# Side-chain changes in a minibinder for PtsG

The target was the PTS system glucose-specific EIICBA component PtsG, from Eubacteriales.

Target sequence: MGLFKNWKKQEVQKKAAFSPVSGELVPLETVSDAVFAEKSLGDGVAVIPTDGSLYAPADGTIVALFPTGHALGIKTRDGVELLIHIGIDTVALNGKGFTVHVKQDDTVKKGQLLVNFDIEVLKGAGYDTVTMMLVSNGEQFGEVHKAPPGTVTAGEKILWL

Starting minibinder: MTEEEKIREIARRNPQLVQFILWWLAERRRHLLKEIASGIDVEEAERQLEIIKKQMRLYFKILAEFPDVRRAVIRALMEEFR

This is the structural model for those sequences.
């Protein structure tokens, strides 16, 4: 009786990640910075945002929150480590244009608002706004599967392991 | 190209990105240590921790060639881990 109370369905789709932003899903290889495009920080996806609201891509824990707010890390309940990086070289803004709504070590739910970023401030300062979501512990898993390029809304499934 | 040469190239061309990468590795390390201390998925967490420690050692080895970058990274990591 006690052992079966802890039984949990094993489902492949529980290792899914959902788009953190609305915009245009593009191949990671098209990103202008070679460190991202060559998957040096992990395989994943990129979205060119049309809206500056960034939402949790899965249930998990905030394992890293960069002081500038341009990047954060989430460990999902399924053990996937996701790095989300807003824009290219946007650390140089020193937090200008970013508003963070969570703290390090917070538990978050899929669809919870994490960060607002001001697309016009970033573009006005000359920065690319492309937002990457990368699997940092990908050696634990097989192939990273990705939705085809195209328009996505925050909360659409775009990545699964 | 070797992993060391890739790290040198990043340190030469984009030192802020080196700081970012090391900060990300340090945060992942911190979280894995918490998982181990809590008994959560310890075998896998220890495997991942060893990978991260190896990567961090390699970065700091190469940063000996870039003392201004190394100093900035160390200062930033010490302030974040107070």
């Amino acid at each position: 009786m006690g052992l079966f109370k802890n039984w949990k369905k094993q489902e492949v789709q529980k290792k899914a990640a959902f788009s953190p932003v609305s915009g245009e899903l593009v191949p990671l290889e098209t990103v202008s910075d070679a460190v991202f495009a060559e998957k040096s920080l992990g395989d994943g996806v990129a979205v060119i945002p049309t809206d500056g609201s960034l939402y949790a891509p899965a249930d998990g824990t905030i394992v890293a929150l960069f002081p500038t707010g341009h990047a954060l890390g989430i460990k999902t309940r399924d053990g996937v480590e996701l790095l989300i990086h807003i824009g290219i070289d946007t650390v140089a803004l020193n937090g200008k244009g970013f508003t963070v709504h969570v703290k390090q070590d917070d538990t978050v739910k899929k669809g919870q608002l994490l960060v607002n970023f001001d697309i016009e401030v970033l573009k006005g300062a000359g920065y690319d706004t492309v937002t990457m979501m990368l699997v940092s512990n990908g050696e634990q898993f097989g192939e990273v599967h990705k939705a085809p390029p195209g328009t996505v809304t925050a909360g659409e499934k775009i990545l699964w392991l | 190209m070797t992993e060391e040469e890739k790290i040198r190239e990043i340190a030469r061309r984009n030192p802020q990105l080196v700081q970012f990468i090391l900060w990300w590795l340090a945060e992942r390390r911190r979280h894995l240590l918490k998982e181990i201390a809590s008994g959560i998925d310890v075998e896998e967490a220890e495997r991942q921790l060893e990978i991260i420690k190896k990567q961090m050692r390699l970065y700091f080895k190469i940063l000996a060639e870039f003392p201004d970058v190394r100093r900035a990274v160390i200062r930033a990591l010490m302030e974040e881990f107070r």

All structures and binding outcomes described here were predicted by computation, and none was measured in an assay.

## The middle of the binder's second helix

The first variant put glutamate in place of binder Phe20, whose ring lay against target Phe66, His70, Ala71, Leu83 and His85. According to the prediction, it bound far worse than its parent, the starting design. No reliable bound arrangement emerged, suggesting that this parent depended on the ring's packing.

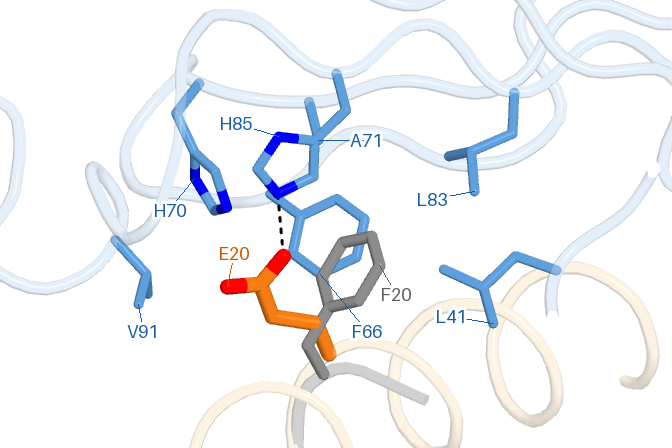
Glutamate in place of Phe20 near target Phe66, His70 and His85, with the old side chain gray, the new one orange and target residues blue. Throughout, dashed lines are the polar contacts of just the one model drawn; only those that persist from model to model count as bonds in the text.

Next came histidine in place of Trp24, which touched target Ala64, Gly73 and Leu83 and hydrogen-bonded to Ser136. The upshot was far weaker predicted binding. The binder could not be placed with confidence, perhaps because the smaller, more polar ring could not fill tryptophan's space.

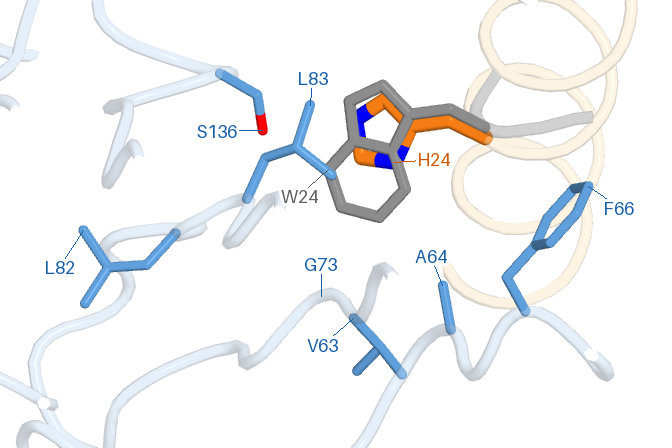
Histidine in place of Trp24, near target Ala64, Leu83 and Ser136.

Tyrosine was tried in place of Glu27, which rested on target Ala64 and hydrogen-bonded to Gln104. Calculations indicated that the mutation strongly favored complex formation, and this variant became the parent. Tyr27 lay against target Ala64 and Phe66 and hydrogen-bonded to the Leu65 backbone. It probably suited the site by covering nonpolar surface while satisfying a main-chain polar group.

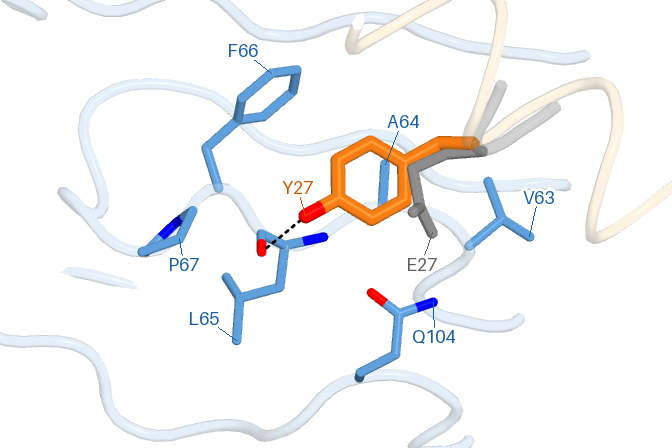
Tyrosine in place of Glu27, near target Ala64, Leu65 and Phe66.

Leucine went in place of Arg30, which only grazed target Gln104. Predicted affinity fell sharply. Leu30 made no lasting contact with the target, and so small a change in contacts did not explain so large a loss.

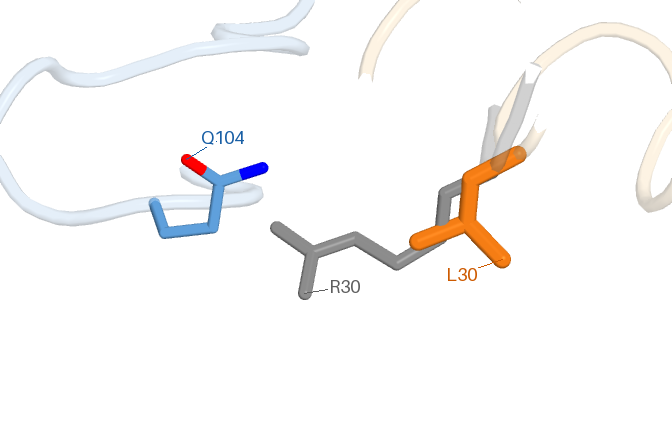
Leucine in place of Arg30, near target Gln104.

Glutamate in place of Phe20 was then tested with Tyr27 present, again removing the ring from the target patch around Phe66, His70 and His85. The mutation was expected to leave the binder better able to bind, and it was carried forward. Glu20 hydrogen-bonded to both target histidines and touched Val91, while binder Trp24 reached target Leu82. Tyr27, already covering target Phe66, may have made it affordable to trade packing for hydrogen bonds. The same mutation had given opposite results in two parents.

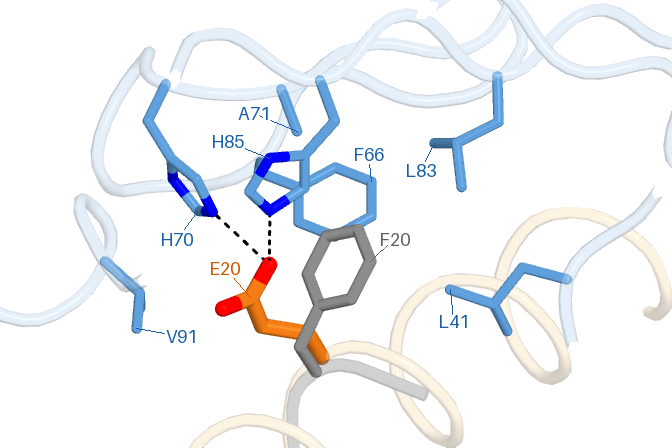
Glutamate in place of Phe20, near target His70, His85 and Val91.

## The first and second helices

One variant combined leucine in place of Ile10, which touched target Val35, with arginine in place of Trp23, which lay on target Phe66 and Pro67. It was predicted to bind more avidly and became the parent. Both new residues kept their predecessors' partners. Binder Arg13 gained a salt bridge to target Asp33, while binder Trp24 lost contact with target Phe66. Arginine's long nonpolar stem plausibly stood in for the ring, but neither mutation could be credited alone.

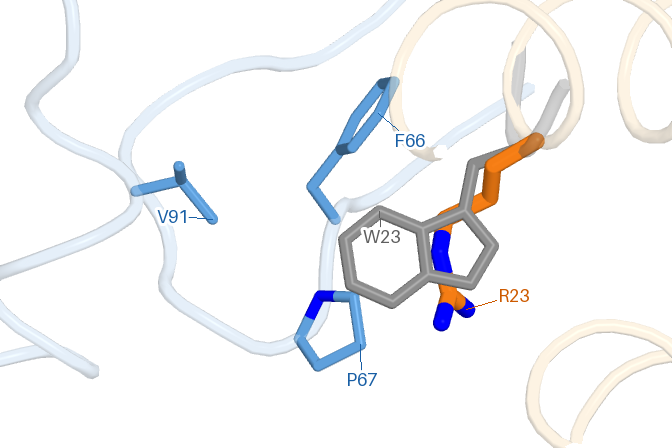
Arginine in place of Trp23, near target Phe66, Pro67 and Val91.

Methionine went in place of Trp24, which by now touched target Val63, Ala64, Gly73, Leu82 and Leu83 and hydrogen-bonded to Ser136. According to the prediction, this variant bound far worse than the parent. Met24 reached only target Ala64 and Phe66. Contacts also shifted elsewhere: binder Arg13 lost its salt bridge, and binder Asn14 switched from target Asp89 to Asp33. A flexible hydrophobic chain apparently could not replace a broad ring that also donated a hydrogen bond.

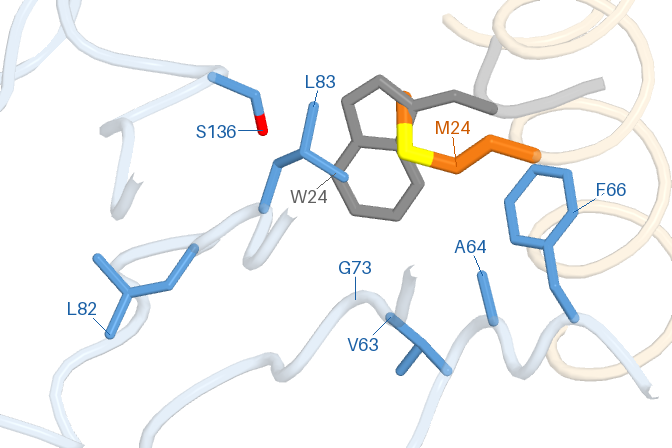
Methionine in place of Trp24, near target Ala64, Phe66 and Ser136.

Lysine was tried in place of Glu20, the hydrogen-bond partner of target His70 and His85. The computed verdict was much weaker binding. No dependable complex was found. Lysine's positively charged amine cannot accept hydrogen bonds as a carboxylate does, which likely made it a poor match for the histidines.

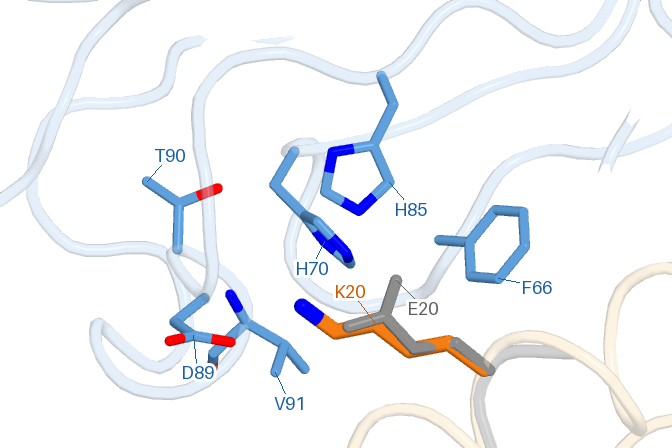
Lysine in place of Glu20, overlaid on the parent's pose near target His70, His85 and Asp89.

Histidine in place of Glu20 offered the same target histidines another polar partner. Calculations indicated that it strongly disfavored complex formation. The bound arrangement was again uncertain, suggesting that polarity was insufficient without glutamate's charge or geometry.

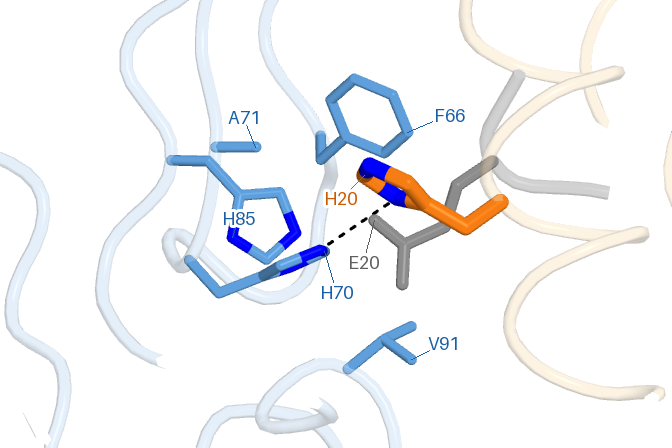
Histidine in place of Glu20, near target His70, His85 and Val91.

## The second and third helices

On the binder's third helix, histidine went in place of Glu44, which leaned on target Gln140. Predicted affinity was roughly maintained, and the parent was kept. His44 still touched target Gln140, and binder Gln48 gained contact with target Asn137. This position did not seem to require a negative charge.

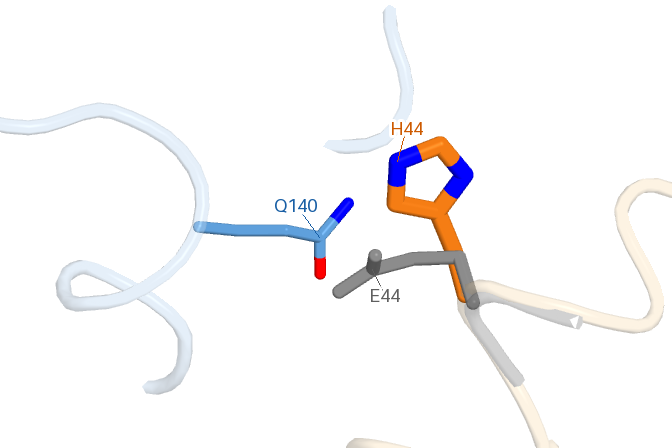
Histidine in place of Glu44, near target Gln140.

Back on the second helix, phenylalanine in place of Glu20 exchanged the partner of target His70, His85 and Val91 for the starting residue. This was expected to leave the binder far less able to bind. The ring recovered its original contacts but made no hydrogen bonds to the histidines, and binder Arg13, Arg23 and Trp24 lost target Asp33, Pro67 and Val63, respectively. With Tyr27 present, the polar pairing again appeared more valuable than the ring.

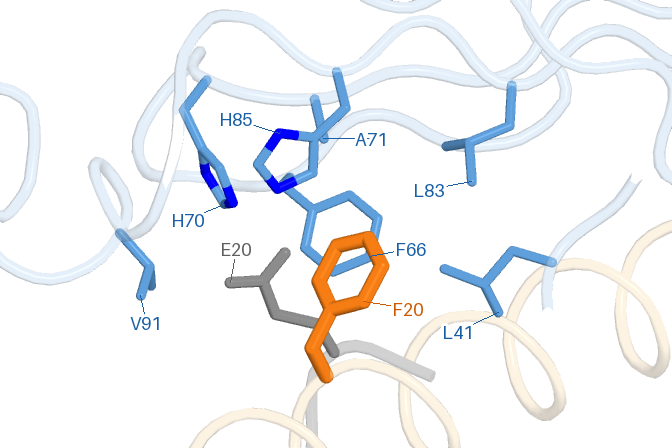
Phenylalanine in place of Glu20, near target Phe66, His70 and His85.

Alanine was put in place of Tyr27, which covered target Ala64 and Phe66 and bonded to the Leu65 backbone. The mutant was predicted to bind much less avidly than the parent. Ala27 touched only target Ala64, and the losses elsewhere included binder Trp24's hydrogen bond to target Ser136. Tyrosine may therefore have steadied its neighbors as well as making its own contacts.

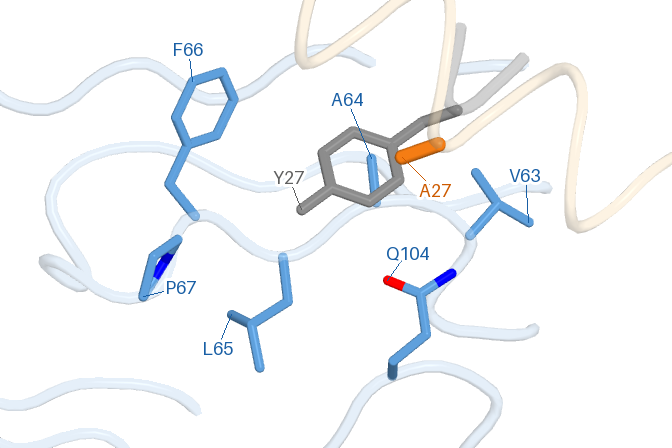
Alanine in place of Tyr27, near target Ala64, Leu65 and Phe66.

Tyrosine in place of Glu35, which formed a salt bridge with target Lys75, was paired with leucine in place of Glu44, beside target Gln140. According to the prediction, the pair bound far worse than the parent. Tyr35 only brushed target Lys75, Leu44 kept its contact, and binder Tyr27 slipped off target Phe66. Since position 44 had tolerated histidine, the missing salt bridge was the likelier cause, although no variant isolated it.

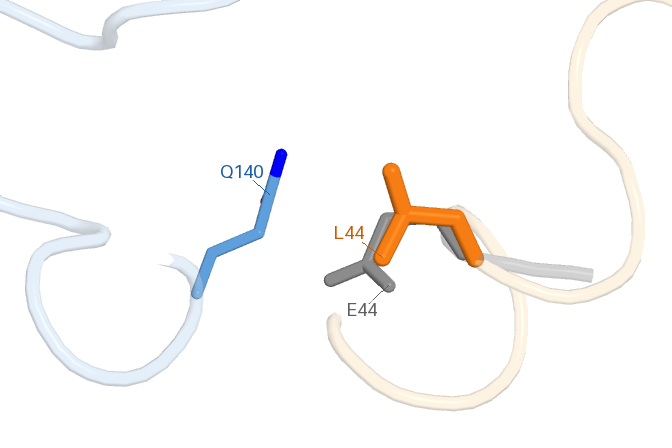
Leucine in place of Glu44, near target Gln140.

Aspartate went in place of Trp24, which spanned the target surface around Val63, Leu83 and Ser136. Modelled binding came out far weaker. No convincing bound structure emerged, probably because a short, charged side chain left this largely nonpolar site unfilled and was costly to remove from water.

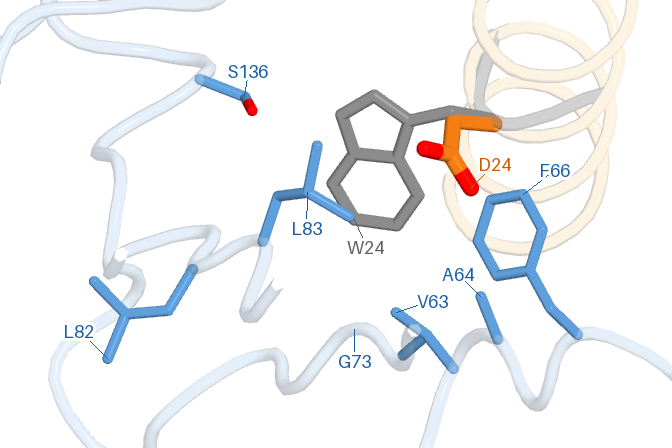
Aspartate in place of Trp24, overlaid on the parent's pose near target Val63, Leu83 and Ser136.

## The rim of the interface

Alanine in place of Lys6, which scarcely reached target Glu38, came with tyrosine in place of Gln48, which hydrogen-bonded to target Glu139. Calculations indicated that together they disfavored complex formation. Ala6 had no stable partner, while Tyr48 bonded to the target's Ser136 backbone and touched Asn137. Binder Arg30 gained a salt bridge to target Asp105, but binder Ile51 and Arg23 lost target Glu139 and Pro67, respectively. The losses may have outweighed the gains, though each mutation's share remained unknown.

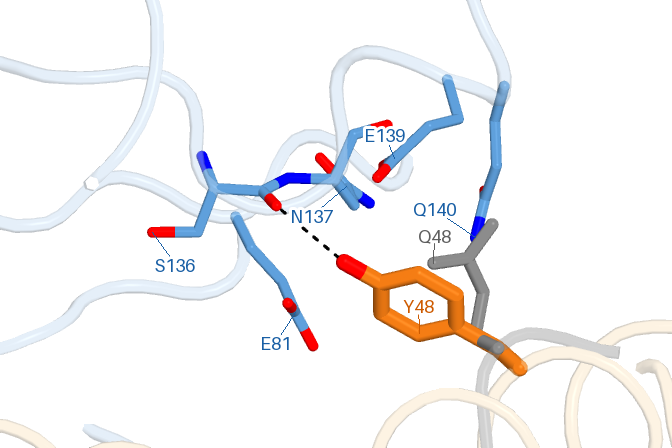
Tyrosine in place of Gln48, near target Ser136, Asn137 and Glu139.

Another variant had tyrosine in place of Arg30, in marginal contact with target Gln104, and phenylalanine in place of His31, which rested on target Val63 and Lys75. Its predicted affinity decreased. Tyr30 found no consistent partner, and Phe31 kept histidine's contacts. Binder Trp24 lost its contact with target Val63 and its hydrogen bond to Ser136, and binder Arg23 lost target Pro67, so the pair's cost may have been indirect.

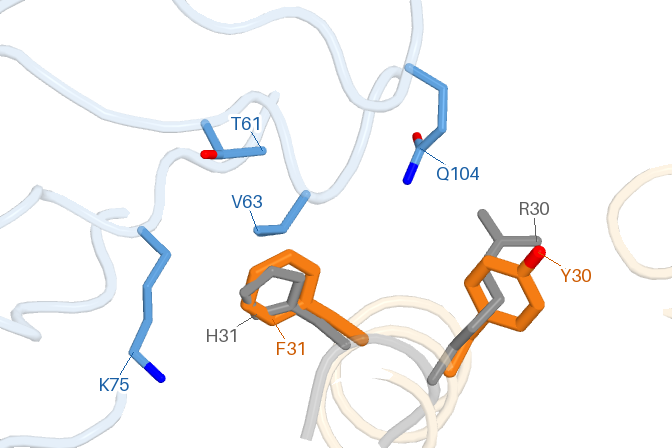
Tyrosine in place of Arg30 and phenylalanine in place of His31, near target Val63, Lys75 and Gln104.

Valine was tried in place of Arg13, the salt-bridge partner of target Asp33. It was expected to leave the binder less able to bind. Val13 made no persistent target contact, presumably because it lacked both arginine's reach and its charge.

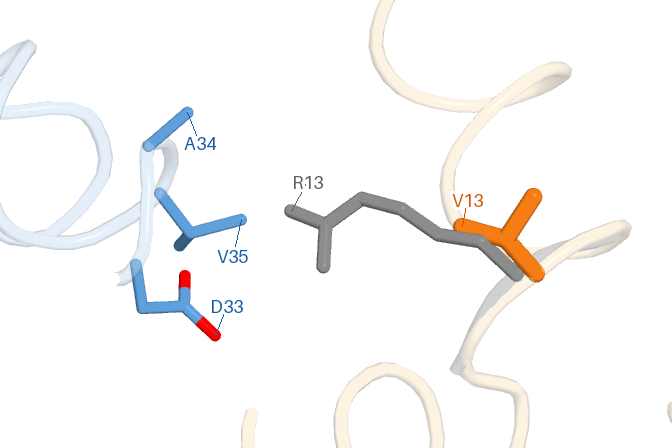
Valine in place of Arg13, near target Asp33, Ala34 and Val35.

## The whole interface

The best design carried leucine in place of Ile10, glutamate in place of Phe20, arginine in place of Trp23 and tyrosine in place of Glu27. It was predicted to bind far better than the start, through a confidently modelled interface.

Its sequence: MTEEEKIRELARRNPQLVQEILRWLAYRRRHLLKEIASGIDVEEAERQLEIIKKQMRLYFKILAEFPDVRRAVIRALMEEFR

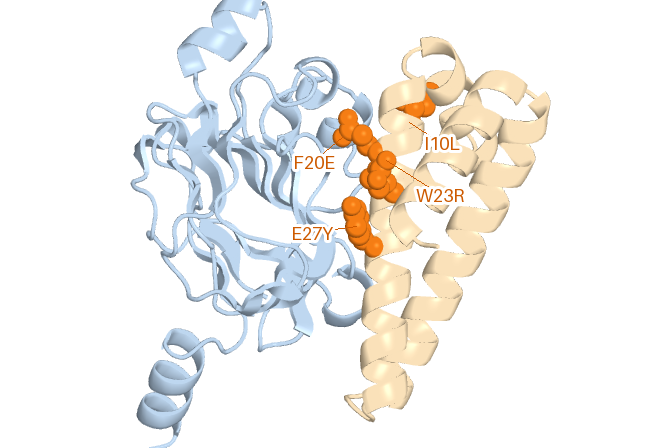
The final complex, with the target pale blue, the binder pale orange and side chains that differ from the start as orange spheres.

The predictions favored an interface carried by three positions on the binder's second helix. Position 24 called for tryptophan, to cover the target surface around Ala64 and Leu83 and bond to Ser136. Position 27 did best with tyrosine, which met target Phe66 and the Leu65 backbone. Once that tyrosine was present, position 20 preferred glutamate, facing target His70 and His85.

Around this center, the predictions favored keeping binder Arg13 opposite target Asp33 and, less certainly, binder Glu35 opposite target Lys75. They also favored retaining binder Arg30 despite its minimal contact, whereas position 44 accepted histidine. They argued against smaller side chains at 24 or 27, lysine or histidine at 20, and giving up the rim's salt bridges for uncharged side chains.